The target is YCII-related domain-containing protein, and the binder is a nanobody.

Target sequence: MSGGSDRTRLYVRFAESDPAAAAQRAAQIEAHKAHLRNGEAMAEGFKILVSGPMSAVADGPSAALIIAQARSIEDVIAFSDADPFVIHGVYNRIHILSWTPTLSTISGLEPG

Starting design: DVQLQASGGGSVQAGGSLRLSCVASQNIFSFIGVGWYRQVPGSQRERVALINRDGIEYAGSVEGRFTISRDNAKNSIYLQMNNLKPEDSAVYYCRAQRNIAYWGQGTQVTVSS

Structure prediction before any mutation:
């Protein structure tokens, strides 16, 4: 079973912004970008595949999406907990979910 | 589910002091950050103080007058507010961050001149 602990999966971190945290966001944006760029140092097998902001639609909050490759959800949680935006209260709600794509036309994000 | 119970608000004269308390229903070591925010009706909520892994931060308008602390044995977060000014009048909310930001119900602070 040693291969099971080395196997990576895809995870999503979806984070909803606090609309009143503009000052915190401005103060932390460069540290946040550095954290994303250095994600591979987080754990063996950990990699940020996709990251980007999401604009609000209608009355919903703005958000950000990260798609990560990791050996465990705990590694994604640890990455998120160390994110300057999380630490400094830019986000009100964070979902971390295991993800199995069933349809993809994006190279590198193959259906499971 | 996490519940936060804020208390300690009230009315004081300018120059006075108040101590706010916030009791969490779970171990506060499990939170990434804990803090106090305030809101005046019609305005956006503003962060007053925060404790996280990087240390303690204060809004510039309260630095030197307010002190945030926590007591892990009592699962409690405190805000000591000294030398209060009328512009400190607001509803104060405690916040605890995990994967979700949990908010207390708020406690009113009113400072008269």
């Amino acid at each position: 079973m040693s291969g099971g602990s080395d196997r990576t999966r895809l995870y999503v971190r979806f984070a909803e912004s606090d609309p009143a945290a503009a000052a915190q966001r401005a103060a932390q944006i460069e540290a946040h970008k550095a954290h994303l760029r250095n994600g591979e140092a987080m754990a063996e097998g950990f990699k940020i595949l996709v990251s980007g902001p999401m604009s609000a639609v209608a009355d919903g909050p703005s958000a950000a999406l990260i798609i990560a490759q990791a050996r465990s959800i705990e590694d994604v949680i640890a990455f998120s907990d160390a994110d300057p935006f999380v630490i400094h209260g830019v986000y009100n709600r964070i979902h971390i979910l295991s993800w199995t794509p069933t349809l993809s036309t994006i190279s590198g994000l193959e259906p499971g | 589910d996490v519940q936060l119970q804020a208390s300690g608000g009230g009315s004081v004269q300018a120059g006075g002091s108040l101590r706010l308390s916030c009791v969490a229903s779970q171990n506060i070591f499990s939170f990434i950050g804990v803090g106090w925010y305030r809101q005046v009706p019609g305005s956006q909520r503003e962060r007053v103080a925060l404790i996280n892994r990087d240390g303690i931060e204060y809004a510039g308008s309260v630095e030197g007058r307010f002190t945030i602390s926590r007591d892990n044995a009592k699962n409690s977060i405190y805000l000591q507010m000294n030398n209060l000014k009328p512009e400190d009048s607001a509803v104060y909310y405690c916040r605890a961050q995990r994967n979700i930001a949990y908010w207390g119900q708020g406690t009113q602070v009113t400072v008269s001149s």

Residues are numbered sequentially along each chain as shown. Every structure and every ranking here is computed; nothing has been measured in a laboratory.

## R95K with N99S

Problem: Two CDR3 mutations arrive together. R95K swaps one positively charged side chain for another, and N99S shortens a polar one. How does the pair compare with the starting design?

Solution: This candidate ranks worse, so the starting design remains the working design. There, the binder's Arg95 side chain hydrogen-bonds to the backbone of the target's Tyr91, while Asn99 pairs backbone to backbone with the target's Ile94. The model places neither replacement with confidence. The result belongs to the pair, and nothing here separates the two.

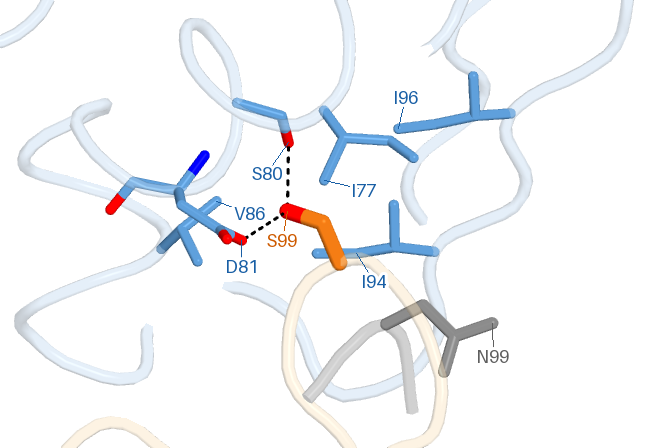
Close-up of N99S, with the old side chain in gray, the new one in orange, and target residues including Ile77, Ile94 and Ile96 in blue. Here and below, any dashes link polar atoms that lie close in one sampled model; the discussion ignores those that don't recur across predictions.

## A101R

Problem: Ala101 sits late in CDR3 and has a very small side chain. A101R makes it long and positively charged. What does the extra bulk do?

Solution: It comes out far behind in the prediction, and alanine stays. Ala101 shares a backbone-to-backbone hydrogen bond with the target's Asn92 and rests against that residue. With arginine, the model no longer settles on a clear arrangement. A likely reason is size: the larger side chain may not fit where alanine does.

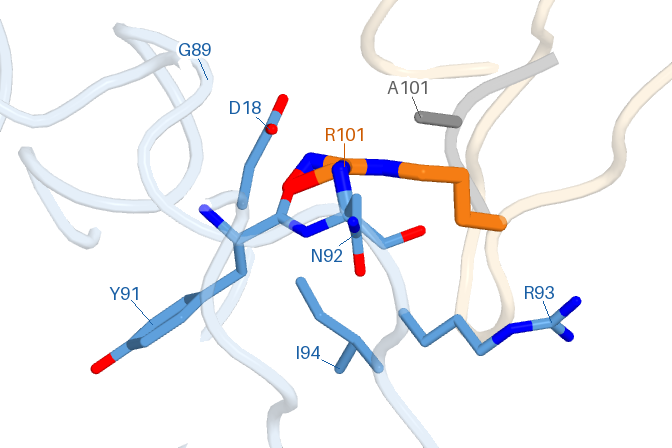
Close-up of A101R with target residues including Tyr91, Asn92 and Arg93.

## I32F with I100V

Problem: I32F puts an aromatic ring in CDR1, and I100V trims a hydrophobic side chain in CDR3. Can the working design take both?

Solution: The candidate ranks far worse, and both isoleucines are kept. In the working design, Ile32 touches the target's Asp81, Val86 and Ile87, and Ile100 lies against the target's Arg93. Neither new side chain gets a reliable placement. Phenylalanine's bulk may be the trouble, but this pair alone cannot show which mutation matters more.

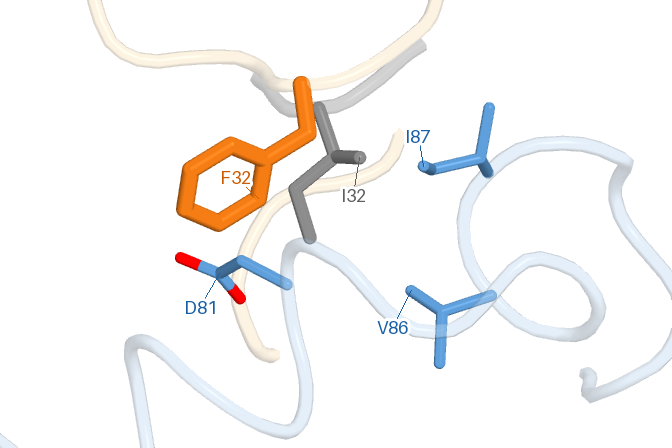
Close-up of I32F laid onto the earlier design's pose, with target residues Asp81, Val86 and Ile87.

## E57L

Problem: Glu57 is an acidic residue in CDR2. E57L replaces it with a hydrophobic side chain of moderate size. What changes when the charge goes?

Solution: E57L ranks far worse, so the glutamate remains. Glu57 hydrogen-bonds to the target's His88, and the model offers no dependable position for leucine. The inference is simple: leucine's side chain has no charge and cannot form a hydrogen bond, so it cannot replace what the acid does beside a histidine.

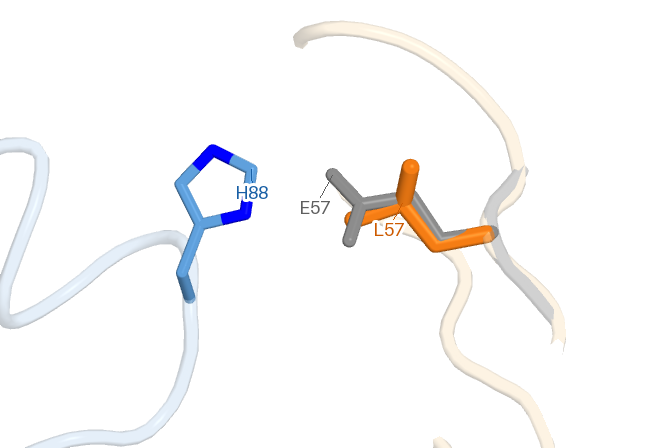
Close-up of E57L laid onto the earlier design's pose, with target residue His88.

## N99S

Problem: The serine at position 99 in CDR3 returns, this time without a change at Arg95. How does N99S do alone?

Solution: Alone, it still ranks worse, and Asn99 stays in the working design. The backbone-to-backbone hydrogen bond between Asn99 and the target's Ile94 is not confidently reproduced with serine. Serine's smaller side chain may offer the target less surface. N99S is therefore unfavorable by itself, while the effect of R95K remains unknown.

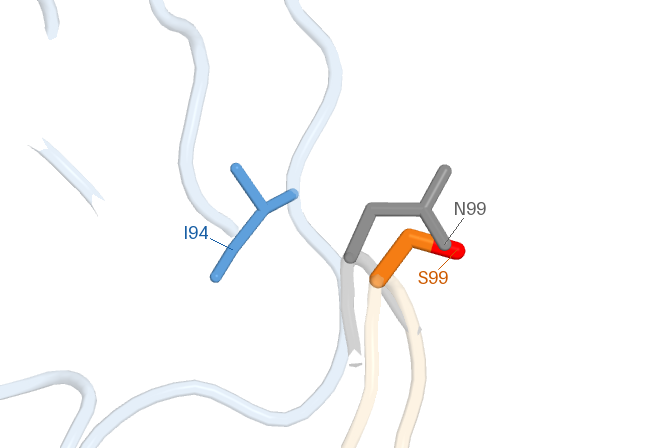
Close-up of N99S with target residue Ile94.

## L50H

Problem: Leu50, in CDR2, is hydrophobic. L50H brings in a side chain that is both polar and aromatic. Which does the model prefer?

Solution: Histidine comes out ahead in the prediction, and L50H is carried forward. Both the old leucine and the new histidine lie against the target's His88. The binder's Asp54 now also rests on His88, although Asn52 loses its hydrogen bond to the backbone of the target's Ile87. Histidine's polarity may suit this neighborhood better than leucine's.

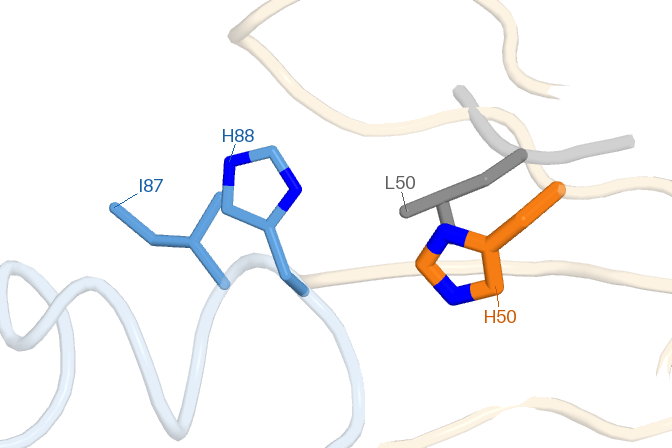
Close-up of L50H with target residues Ile87 and His88.

## D54Y with E57Y

Problem: Two acidic residues in CDR2 become tyrosines at once. Can large aromatic side chains that keep a polar group stand in for the acids?

Solution: The double mutant ranks far worse, and both acids are retained. In the working design, Asp54 and Glu57 each hydrogen-bond to the target's His88 and lie against it. The model finds no trustworthy placement for either tyrosine. Losing two negative charges beside a histidine is a plausible cause, though the two positions are not separated.

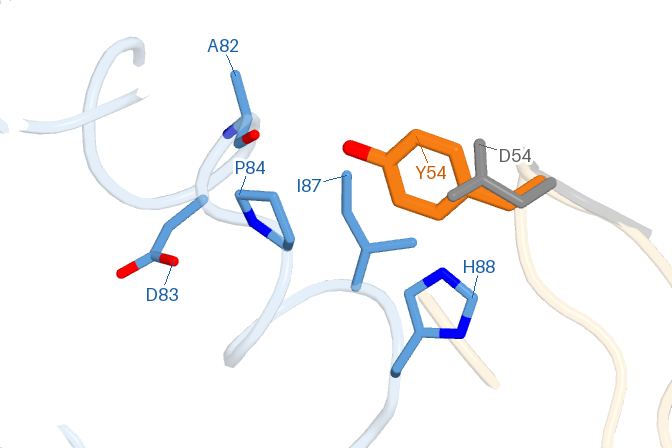
Close-up of D54Y laid onto the earlier design's pose, with target residues including Ile87 and His88.

## N52F with Q97L

Problem: N52F in CDR2 and Q97L in CDR3 both trade a polar amide for a hydrophobic side chain. Does the interface accept the exchange?

Solution: It comes out far behind, leaving the working design unchanged. Asn52 had been touching the target's Ile87, and the Gln97 side chain had been hydrogen-bonding to the backbone of the target's Tyr91. Both replacements are poorly resolved. Leucine cannot make glutamine's hydrogen bond, which may contribute, but the blame cannot be divided between the mutations.

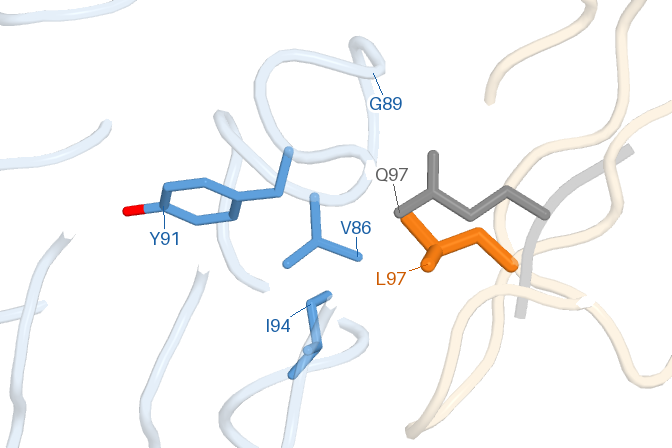
Close-up of Q97L with target residues including Val86, Tyr91 and Ile94.

## N99Y

Problem: Position 99 in CDR3 changes again. N99Y exchanges asparagine for a much larger aromatic side chain. What does the ring bring?

Solution: N99Y ranks better and joins L50H in the working design. The backbone-to-backbone hydrogen bond with the target's Ile94 is present before and after, so the listed contacts do not explain the gain. One inference is that tyrosine's larger, aromatic side chain suits the hydrophobic isoleucines in this region.

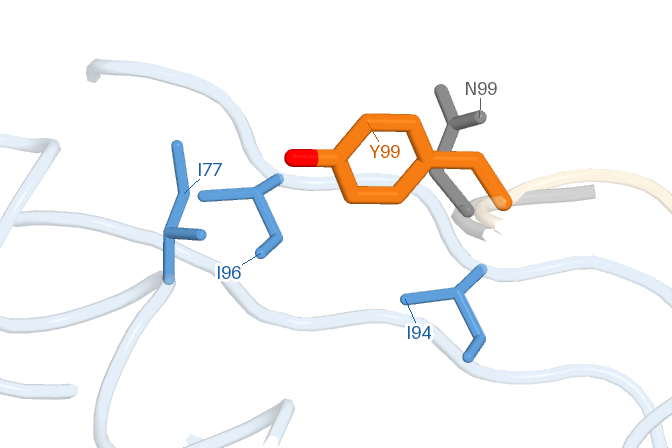
Close-up of N99Y with target residues Ile77, Ile94 and Ile96.

## I100V

Problem: I100V, seen earlier beside I32F, is now tried alone in CDR3. How much does this slightly smaller hydrophobic side chain matter?

Solution: Hardly at all: it ranks about level with the working design, which keeps its isoleucine. Either side chain lies against the target's Arg93, as expected from two such similar residues. This hints that I100V was not the main burden in the earlier pair, although the working design has changed since then.

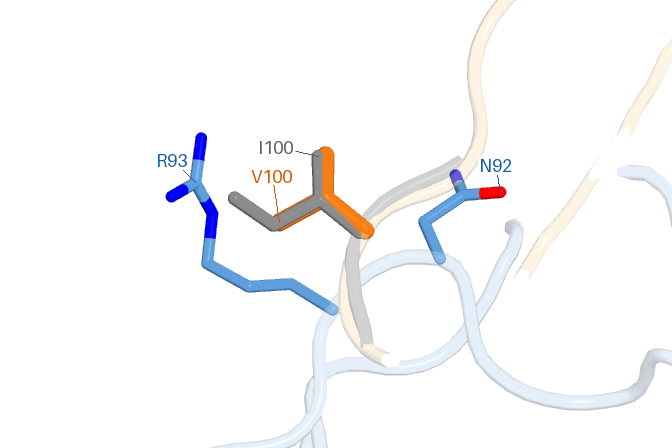
Close-up of I100V with target residues Asn92 and Arg93.

## R95T

Problem: Arg95 in CDR3 is long and positively charged. R95T makes it short and neutral. Is a small polar side chain enough?

Solution: The prediction puts R95T far behind, so arginine stays. Arg95 hydrogen-bonds to the backbone of the target's Tyr91 and to the target's Asn92. Threonine has no confident placement in the model. It can still form hydrogen bonds, but it is probably too short to cover the same ground.

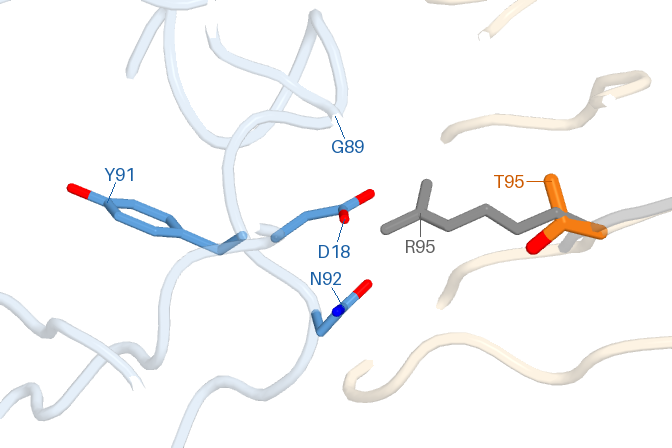
Close-up of R95T laid onto the earlier design's pose, with target residues including Asp18, Tyr91 and Asn92.

## D54L

Problem: Asp54 in CDR2 changes alone this time. D54L replaces an acid with a hydrophobic side chain. What follows?

Solution: D54L ranks far worse, and aspartate is kept. Asp54 hydrogen-bonds to the target's His88 and rests against it; Leu54 touches the target's Ile87 instead. Tyr99 also gains contact with the target's Ile77, yet the candidate still falls well short. The lost polar interaction with His88 is the likeliest explanation.

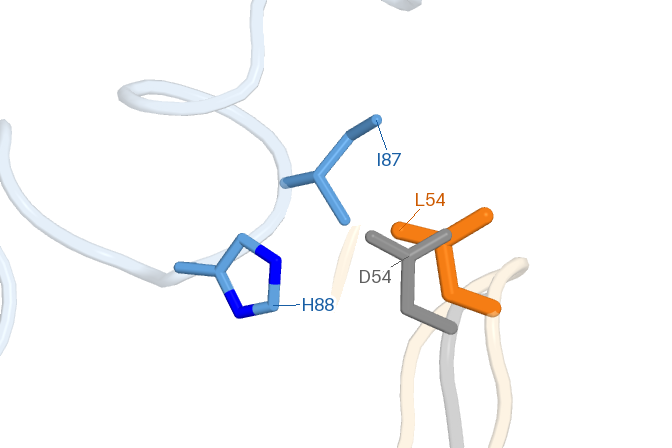
Close-up of D54L with target residues Ile87 and His88.

## N52H with R98N

Problem: N52H introduces an aromatic, polar side chain in CDR2, while R98N removes a positive charge from CDR3. What is the net effect?

Solution: The pair comes out far behind, and neither mutation is kept. His52 keeps the contact with the target's Ile87 and adds a hydrogen bond to His88. However, Asp54 loses its interactions with His88, and Arg98 gives up a salt bridge with the target's Asp81. Asn98 only grazes Ile94. Losing that charge pairing may weigh heavily, but the pair does not prove it.

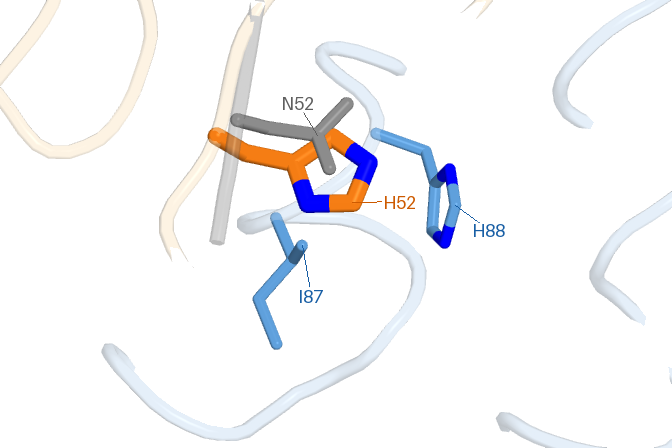
Close-up of N52H with target residues Ile87 and His88.

## G33I with R53K

Problem: G33I gives CDR1 a hydrophobic side chain where there was none, and R53K exchanges one positive residue for another in CDR2. How do they fare together?

Solution: They rank far better, and both enter the working design. Gly33 had no steady target contact; Ile33 now meets the target's Ile87. Lys53 also touches Ile87 but gives up Arg53's contact with Ala82. Asn52 regains its hydrogen bond to the backbone of Ile87, while Asp54 loses its hydrogen bond to His88. The new hydrophobic contact probably helps, but the gain belongs to the pair.

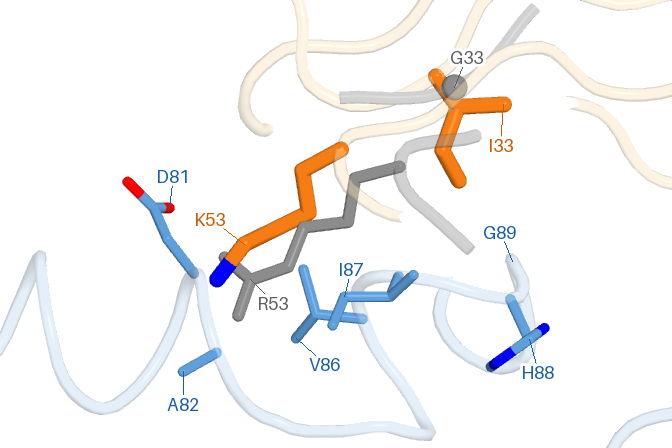
Close-up of R53K and G33I with target residues including Ala82, Ile87 and His88.

## Y99N

Problem: Y99N returns position 99 in CDR3 to its original asparagine, now within the improved design. Is tyrosine still preferred?

Solution: Yes. Asparagine ranks worse, and tyrosine stays. Both residues keep the backbone-to-backbone hydrogen bond with the target's Ile94 and lie against it, so the contacts do not account for the difference. Tyrosine's larger aromatic surface remains a reasonable inference, consistent with the earlier swap.

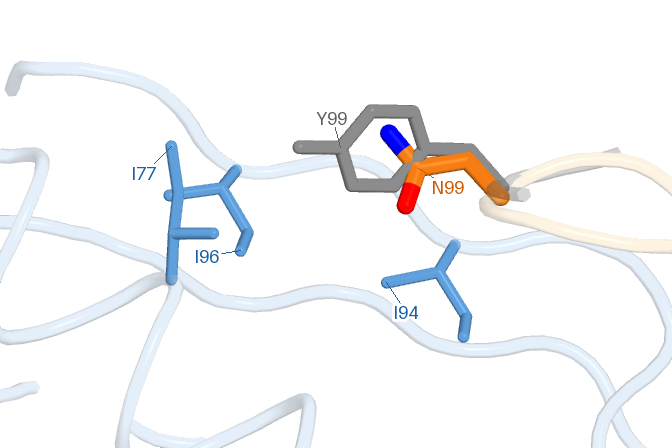
Close-up of Y99N with target residues Ile77, Ile94 and Ile96.

## I32L with I100T

Problem: I32L reshapes a hydrophobic side chain in CDR1, and I100T makes one in CDR3 smaller and more polar. Does the pair shift the ranking?

Solution: There is no real change, so the working design keeps both isoleucines. Leu32 touches the target's Asp81 just as Ile32 does. Thr100 makes only faint contact with Asn92 and Arg93, and Gln97 loses its contact with Asn92. Leucine's similarity to isoleucine fits the result, though opposing effects could be hidden in the pair.

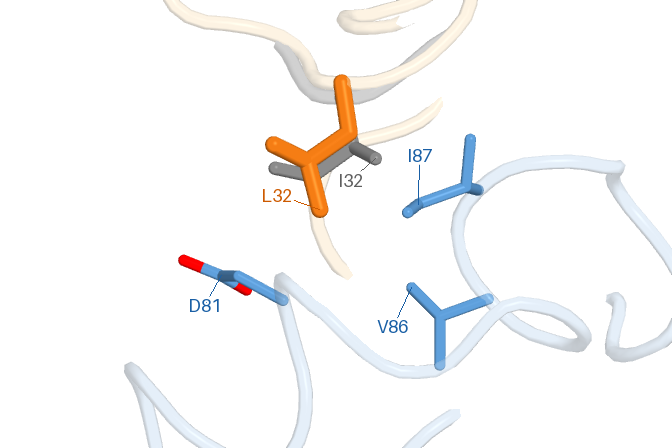
Close-up of I32L with target residues Asp81, Val86 and Ile87.

## E57R

Problem: E57R reverses the charge at position 57 in CDR2. Can a long, positive side chain work there?

Solution: It ranks far worse, and glutamate stays. Glu57 hydrogen-bonds to the target's His88, whereas the model cannot place Arg57 convincingly. Arginine can form hydrogen bonds, so the loss of negative charge beside the histidine is the more likely problem.

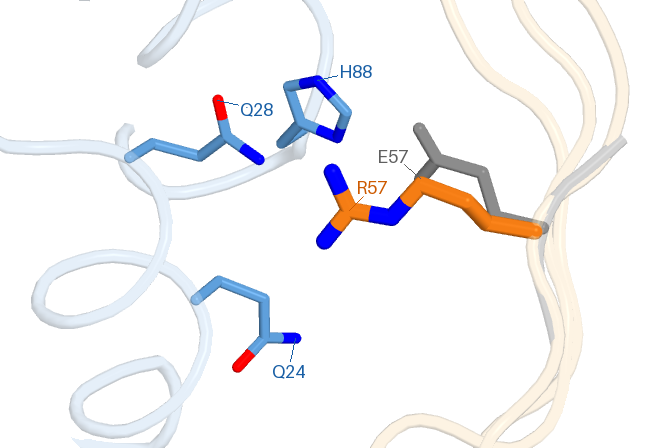
Close-up of E57R laid onto the earlier design's pose, with target residues Gln24, Gln28 and His88.

## The final design

The overall best design carries L50H, N99Y, G33I and R53K, and it ranks far better than the start.

Final design: DVQLQASGGGSVQAGGSLRLSCVASQNIFSFIIVGWYRQVPGSQRERVAHINKDGIEYAGSVEGRFTISRDNAKNSIYLQMNNLKPEDSAVYYCRAQRYIAYWGQGTQVTVSS

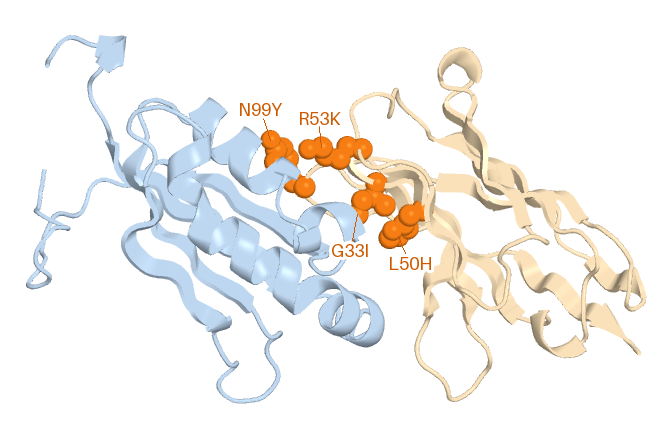
The whole final complex, with the target in pale blue, the binder in pale orange, and the side chains that differ from the start as orange spheres.

## What this target wants from a binder

The predictions favor a CDR3 that runs along the target's Tyr91 to Ile94 stretch. Tyrosine is preferred at position 99, ahead of asparagine, and serine also lost to asparagine. Position 101 favors small alanine over bulky arginine. Position 95 favors arginine: threonine fares far worse, while lysine was tried only alongside N99S. In the final model, Arg95 also forms a salt bridge with the target's Asp18. Position 100 is forgiving, with valine about as good as isoleucine.

Around His88, the predictions favor an acid at position 57; leucine and arginine both fail badly there. Aspartate at 54 beat leucine, but its contact with His88 is absent from the final model, so its present role is less certain. Histidine beat leucine at 50, although its listed contact also disappears later.

Near Ile87, isoleucine at 33 and lysine at 53 are favored as a pair, with their separate shares unknown. Position 32 seems to accept isoleucine or leucine; phenylalanine is doubtful. Asn52, Gln97 and Arg98 all make contacts worth keeping, but their replacements were tested only in pairs.

The predictions advise against removing the acid that faces His88, shortening Arg95, or crowding position 101.